# Editing a nanobody against a molybdopterin-guanine dinucleotide biosynthesis protein

The target was a molybdopterin-guanine dinucleotide biosynthesis protein from Aquificota.

Target sequence: MPKIVGVVGYHNTGKTTLIEKLSKELSLRGYKVGYIKHDPKGHGITDKEGSDTYRLFKVLDKVALLTEGKLTLWERVEDDPLHIVERYFSDFDVVILEGWKSLKGVKKIVLGDLPIEGFHMDESTSLEEVISYVML

Starting nanobody, numbered sequentially along the chain: QVQLQESGGGLVQPGGSLRLSCAASGSISGIRSAGWYRQAPGKQREPVAISFPSGSPVYAEPVKGRFTISRDNAQNKVYLQMNSLKPEDTAVYYCWLIDVGSTEASWGQGTQVTVSS

Predicted structure:
Amino acid sequence: MPKIVGVVGYHNTGKTTLIEKLSKELSLRGYKVGYIKHDPKGHGITDKEGSDTYRLFKVLDKVALLTEGKLTLWERVEDDPLHIVERYFSDFDVVILEGWKSLKGVKKIVLGDLPIEGFHMDESTSLEEVISYVML
Amino acid sequence: QVQLQESGGGLVQPGGSLRLSCAASGSISGIRSAGWYRQAPGKQREPVAISFPSGSPVYAEPVKGRFTISRDNAQNKVYLQMNSLKPEDTAVYYCWLIDVGSTEASWGQGTQVTVSS
Repeated sequence: MPKIVGVVGYHNTGKTTLIEKLSKELSLRGYKVGYIKHDPKGHGITDKEGSDTYRLFKVLDKVALLTEGKLTLWERVEDDPLHIVERYFSDFDVVILEGWKSLKGVKKIVLGDLPIEGFHMDESTSLEEVISYVML
Repeated sequence: QVQLQESGGGLVQPGGSLRLSCAASGSISGIRSAGWYRQAPGKQREPVAISFPSGSPVYAEPVKGRFTISRDNAQNKVYLQMNSLKPEDTAVYYCWLIDVGSTEASWGQGTQVTVSS
């Protein structure tokens, strides 16, 4: 089972930028790193309306697109990132969750002044301190 | 630049103890955070312990209760006391630290610890 860490904070606190830096460094050290973003309001664009895959997903429970070595998979799932980690990331060393600030039992890196339990970063925090928190 | 020198490694029998030292020199203003990593043959380099500027140190699960990280801020030294050593602890141990005036870690060259009958 991979190590799992949530990155949380209010909008525009630099969550994705931190995740990019953290993922790059962990990968350079030889760790296999996965990423899951919480988008509970559905603002992300996951398919083009009217496309073949869009139309088939209306009537099927699972659809895939394989293009130039890239797999896009659509399926209907519960809002349960720990189950997704188990199902799709079981051979990973680390999975980073962007969001799910209320998820219990998961270490959290907290950006900004969000008042929850976790590792609260400030401007002096080094990436090595973050990595140690994640991996220990 | 900060230079780190590890010492105290060696060959020890299972159940034995070693104390690793890490001396910082060069342009160091003080220790902010410090830690130890280890790398066993054919394995990824993994963190062992970290000492934050405040609060209790944090340890990897396999070493909890057996290893103790400590520091001497006045002498710019970091230590790792390793008790009840097991063959699984065999690795090269690397010290790292962050100088108060920096956000980048400095790393030592490593010291070999071998736990064998």

All structures and effects on binding described here were computed predictions, not laboratory measurements.

## CDR1 and its neighbours around target Glu129

The first variant changed the binder's arginine 32 to glutamate, serine 33 to isoleucine and tyrosine 59 to asparagine. Arg32 had hydrogen-bonded to target Ser124 and formed a salt bridge with target Glu129. Ser33 had also bonded to that glutamate, while Tyr59 grazed target Leu136.

The thing to know about these edits is that they greatly weakened the predicted interaction. No reliable pose emerged, perhaps because Glu129 now faced a like charge and a side chain with no hydrogen-bond donor. The starting design remained the baseline, the best design so far.

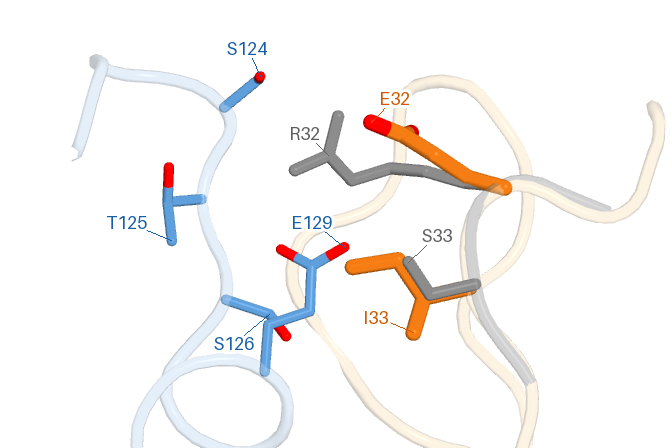
Arginine 32 to glutamate and serine 33 to isoleucine, overlaid on the earlier pose near target Ser124 and Glu129, with old side chains gray, new ones orange and target residues blue. These views use one predicted model apiece and draw its polar contacts as dashes; the text counts only contacts that most of the models share.

Next, serine 33 went to valine and phenylalanine 52 to tyrosine. Both old residues had touched target Glu129, and Phe52 also lay against target Phe119. The predicted result: a far worse binder. The complex could not be modelled with confidence. Valine lacks serine's hydroxyl, a plausible cause, though the tyrosine may have contributed.

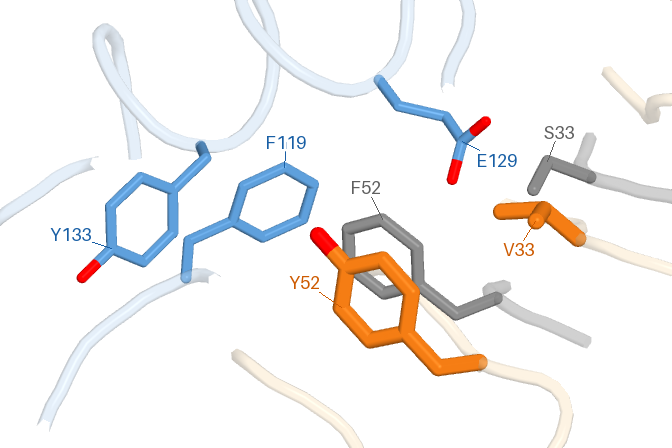
Serine 33 to valine and phenylalanine 52 to tyrosine, beside target Phe119, Glu129 and Tyr133.

Another variant combined serine 33 to phenylalanine, proline 53 to alanine and alanine 105 to proline. Ser33 had bonded to target Glu129, Pro53 had brushed it, and Ala105 had rested on target Glu128. When it came to this trio, predicted binding got much worse. The binder's placement was uncertain, and a bulky ring may have crowded the glutamate.

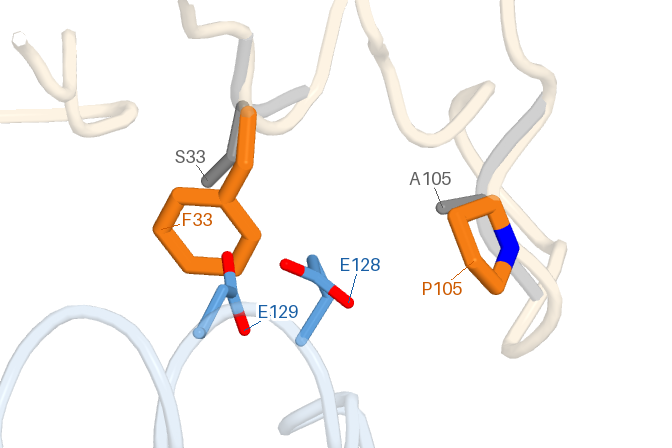
Serine 33 to phenylalanine and alanine 105 to proline, overlaid on the earlier pose near target Glu128 and Glu129.

Serine 33 to lysine then came with isoleucine 50 to glutamine, replacing a partner of target Glu129 and a side chain nestled against target Ser132 and Leu136. This pair sharply weakened the modelled interaction and left no dependable pose. Even a complementary charge did not rescue it, suggesting that serine's small size mattered, although position 33 was never edited alone.

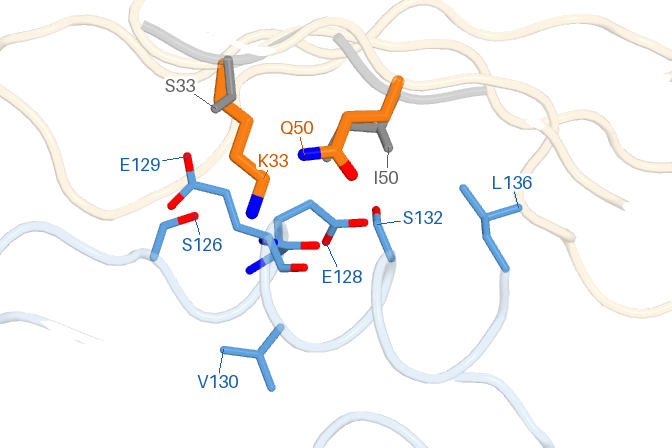
Serine 33 to lysine and isoleucine 50 to glutamine, overlaid on the earlier pose near target Glu129, Ser132 and Leu136.

## CDR2 and CDR3 along the target's C-terminal helix

Isoleucine 50 to threonine was paired with isoleucine 98 to lysine. Ile50 had contacted target Ser132 and Leu136, and Ile98 target Ser126 and Glu129. The computed verdict: a worse binder. The nanobody adopted a different pose, with Thr50 bonding to the backbone of target Leu28 and Lys98 skimming target Gly30 and Asp93. Losing two hydrophobic side chains may have unsettled the original fit.

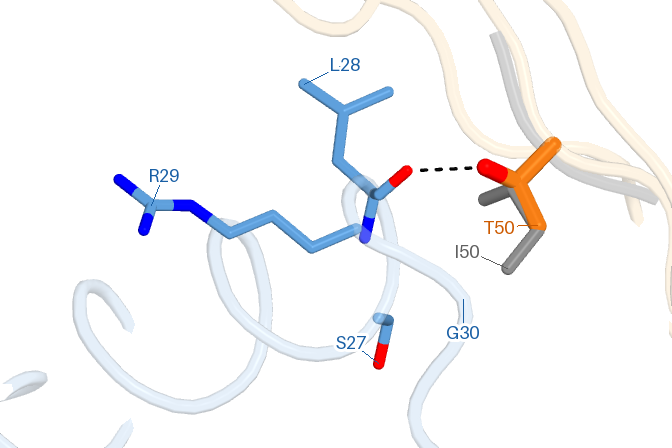
Isoleucine 50 to threonine near target Leu28 and Arg29, with the old binder overlaid on the new pose.

The following variant changed valine 58 to lysine and isoleucine 98 to threonine. Val58 had leaned on target Leu136, and Ile98 on target Ser126 and Glu129. With these edits, predicted binding got better, and both entered the baseline.

Lys58 kept the Leu136 contact, while Thr98 only just reached Ser126. Three hydrogen bonds disappeared elsewhere, so the contacts did not explain the gain.

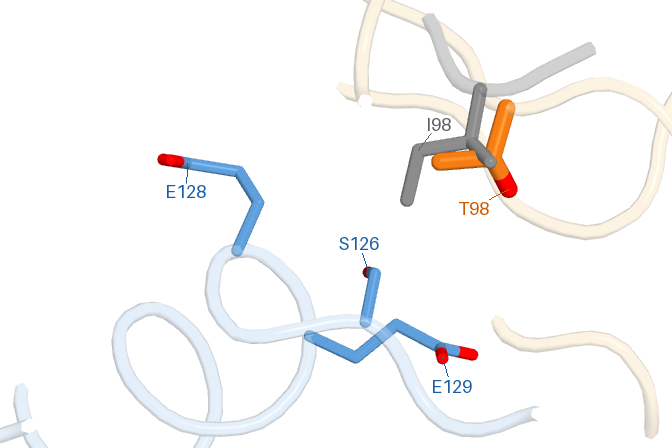
Isoleucine 98 to threonine, beside target Ser126, Glu128 and Glu129.

Then came isoleucine 50 to leucine, serine 54 to arginine and alanine 105 to proline. In this baseline, Ile50 had touched target Glu129, Ser132 and Leu136, Ser54 had no stable partner, and Ala105 scarcely met target Glu128. The point about this set is that it strengthened the predicted interaction, and all three edits were kept.

Leu50 lay against Ser132 and Leu136, Pro105 settled onto Glu128, and Arg54 found no lasting contact. The binder's Ser33 regained its bond to Glu129, although its Tyr37 lost two hydrogen bonds. A closer fit along the helix may have helped, but no single edit could be credited.

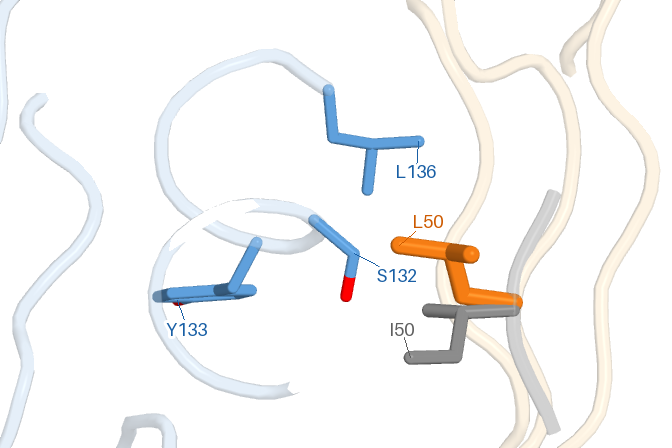
Isoleucine 50 to leucine near target Ser132, Tyr133 and Leu136, with the old binder overlaid on the new pose.

## The CDR2 loop beside target Phe119

Phenylalanine 52 to proline was tried with proline 53 to glycine. Phe52 had pressed against target Phe119, Glu129 and Tyr133, while Pro53 lightly touched Glu129. The two together: a better binder in the prediction, and the new baseline.

Pro52 retained only the Phe119 contact, and the backbone of Gly53 hydrogen-bonded to Glu129. Glycine has the backbone NH that proline lacks, which probably allowed this bond. The binder's Arg32 and Tyr37 also recovered bonds to target Ser124 and Glu128, respectively.

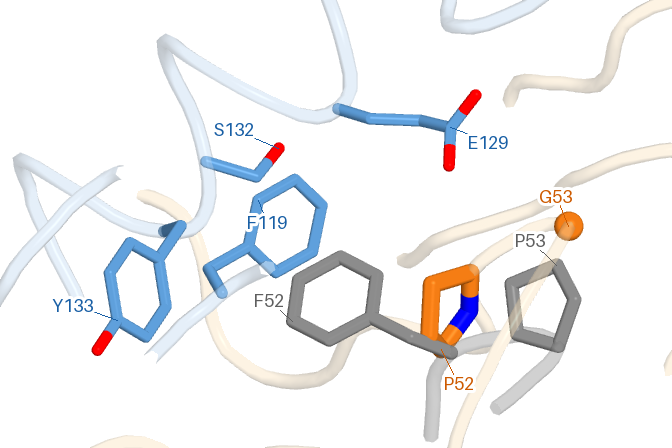
Phenylalanine 52 to proline and proline 53 to glycine, beside target Phe119, Glu129 and Tyr133.

The next variant changed leucine 50 to isoleucine and arginine 54 to valine. By now Leu50 sat against target Glu129, Ser132 and Tyr133, and Arg54 formed a salt bridge with target Asp122. As for this pair, modelled binding got worse. Ile50 missed Tyr133, and Val54 had no consistent partner. Either the lost packing or the lost charge pairing could have been responsible.

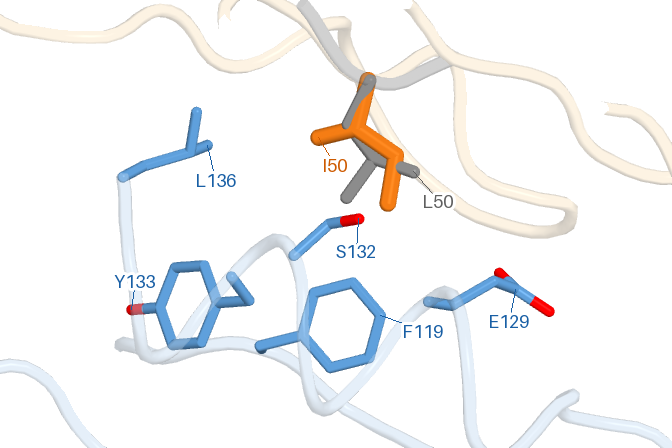
Leucine 50 to isoleucine, beside target Glu129, Ser132 and Tyr133.

Proline 52 to leucine and arginine 54 to leucine replaced the partners of target Phe119 and Asp122, respectively. What mattered about these edits is that they greatly weakened the computed interaction. Leu52 added contacts with target Glu129 and Tyr133, but the binder's Leu50 lost those same contacts, and Leu54 held nothing steadily. The larger residue at 52 may have displaced Leu50, compounding the loss of Arg54.

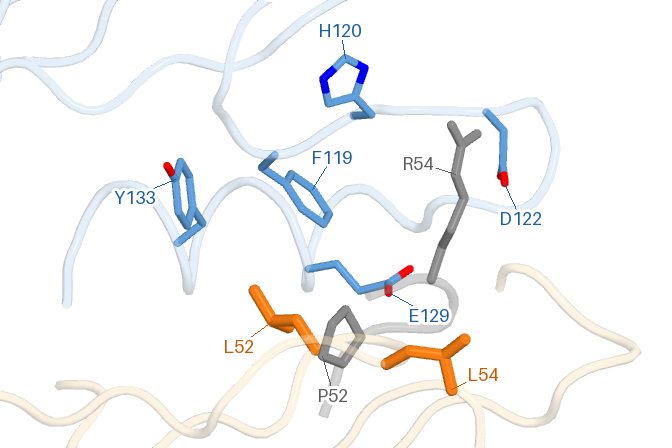
Proline 52 to leucine and arginine 54 to leucine, beside target Phe119, Asp122, Glu129 and Tyr133.

## CDR3 and the target loop around Ser126

Proline 52 to histidine came with tyrosine 59 to phenylalanine and threonine 103 to serine. Pro52 had rested on target Phe119, and Tyr59 had grazed target Leu136. Thr103 had touched target Ser124 and bonded through its backbone to target Ser126. The prediction for this set: a much worse binder.

His52 and Phe59 kept similar contacts, but Ser103 merely leaned on Ser126, and the binder's Gly53 lost its bond to target Glu129. Those two missing backbone bonds were a likely cause.

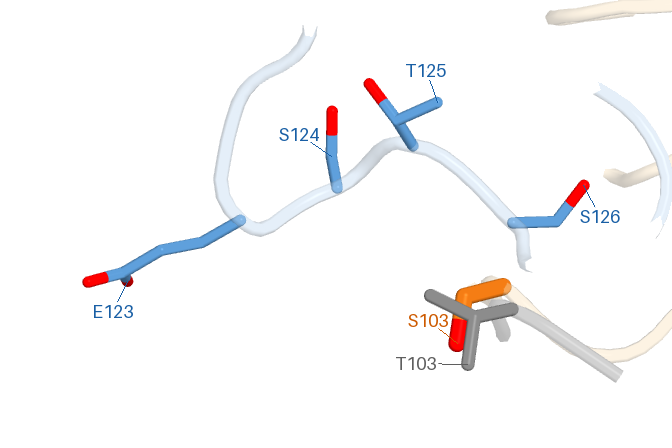
Threonine 103 to serine, beside target Ser124 and Ser126.

Tryptophan 96 to tyrosine was combined with threonine 98 to histidine. Trp96 had covered target Glu128 and Glu129, while Thr98 brushed target Ser126. When it came to these edits, predicted binding got far worse. Tyr96 kept the Glu128 contact and bonded to Ser126, which His98 also touched, but the binder's Thr103 lost its hold on that loop. The new side chains may have crowded it out.

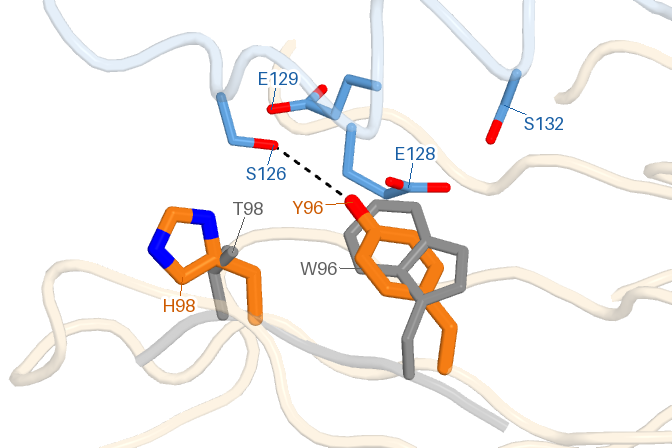
Tryptophan 96 to tyrosine and threonine 98 to histidine, beside target Ser126, Glu128 and Glu129.

## Binder position 50 and the helix face

Leucine 50 to lysine accompanied threonine 103 to histidine. Leu50 had contacted target Glu129, Ser132 and Tyr133, and Thr103 target Ser124 and Ser126. The thing to note is that this pair severely weakened the predicted interaction. No trustworthy pose remained, possibly because lysine brought a charge into a packed site or histidine disturbed the loop contact.

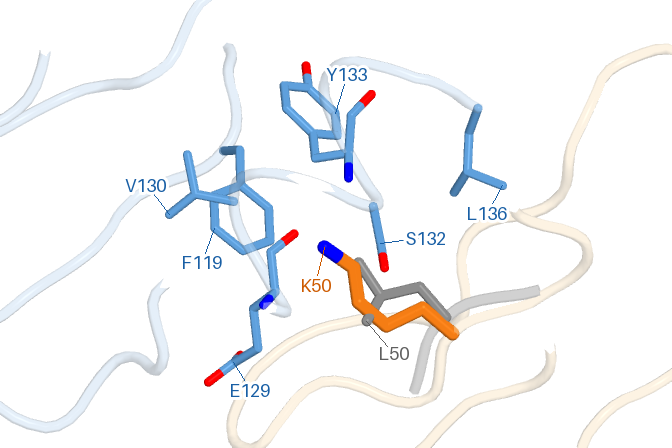
Leucine 50 to lysine, overlaid on the earlier pose near target Glu129, Ser132 and Tyr133.

Leucine 50 to tyrosine altered the same helix contact, while proline 105 to glycine replaced a partner of target Glu128. The modelled outcome: a far worse binder. Its position could not be assigned confidently. Tyrosine may have been too bulky, and glycine may have loosened CDR3.

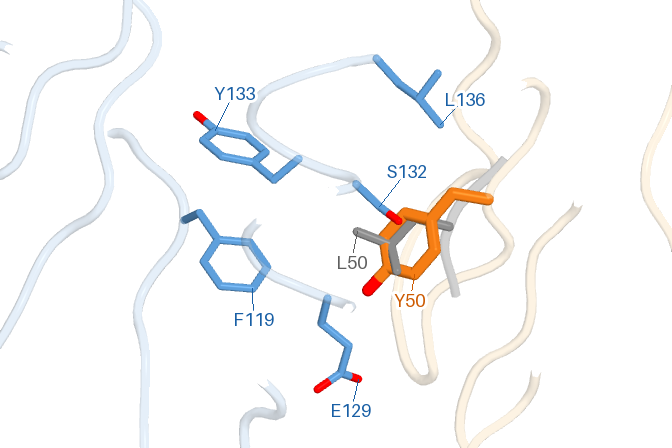
Leucine 50 to tyrosine, beside target Glu129, Ser132 and Tyr133.

Arginine 32 to tyrosine, leucine 50 to phenylalanine and threonine 98 to proline were made together. Arg32 had bonded to the backbone of target Ser124, Leu50 had lain on the helix, and Thr98 had skimmed target Ser126. Here, predicted binding got much worse, with no convincing pose. Crowding by the rings or a proline-distorted backbone could have been the reason.

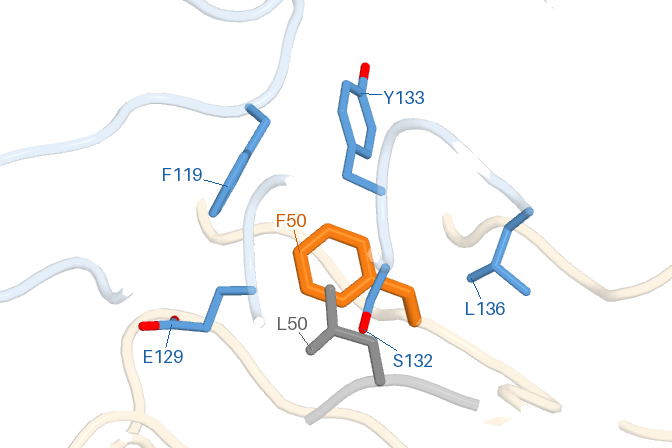
Leucine 50 to phenylalanine, overlaid on the earlier pose near target Glu129, Ser132 and Tyr133.

## The whole interface

The best design was the baseline established by phenylalanine 52 to proline and proline 53 to glycine. It also carried Leu50, Arg54, Lys58, Thr98 and Pro105, and was predicted to bind far better than the start, with a confidently modelled interface.

Its sequence: QVQLQESGGGLVQPGGSLRLSCAASGSISGIRSAGWYRQAPGKQREPVALSPGRGSPKYAEPVKGRFTISRDNAQNKVYLQMNSLKPEDTAVYYCWLTDVGSTEPSWGQGTQVTVSS

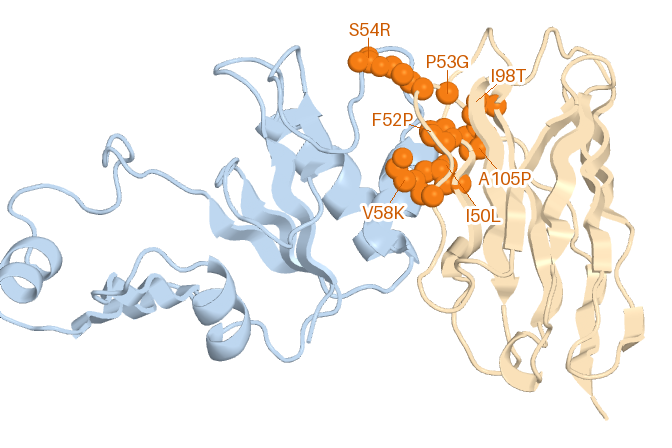
The whole final complex, with the target pale blue, the binder pale orange and side chains that differ from the start as orange spheres.

The predictions favored a binder that offered target Glu129 compact hydrogen-bond donors: the Ser33 hydroxyl and the Gly53 backbone. The preferred design surrounded target Glu128 with the rings of Tyr37, Trp96, Pro105 and Trp107, laid nonpolar Pro47 and Leu50 along the helix, and set a small proline at 52 against target Phe119. Its Arg32 and Thr103 held the target loop at Ser124 and Ser126, while positively charged Arg54 paired with target Asp122.

The predictions disfavored variants that replaced binder Ser33, put polar or aromatic residues at 50, enlarged Pro52, made position 54 hydrophobic, or gave up the backbone bonds of Gly53 and Thr103. Because every variant combined edits, these preferences for individual positions remained inferences.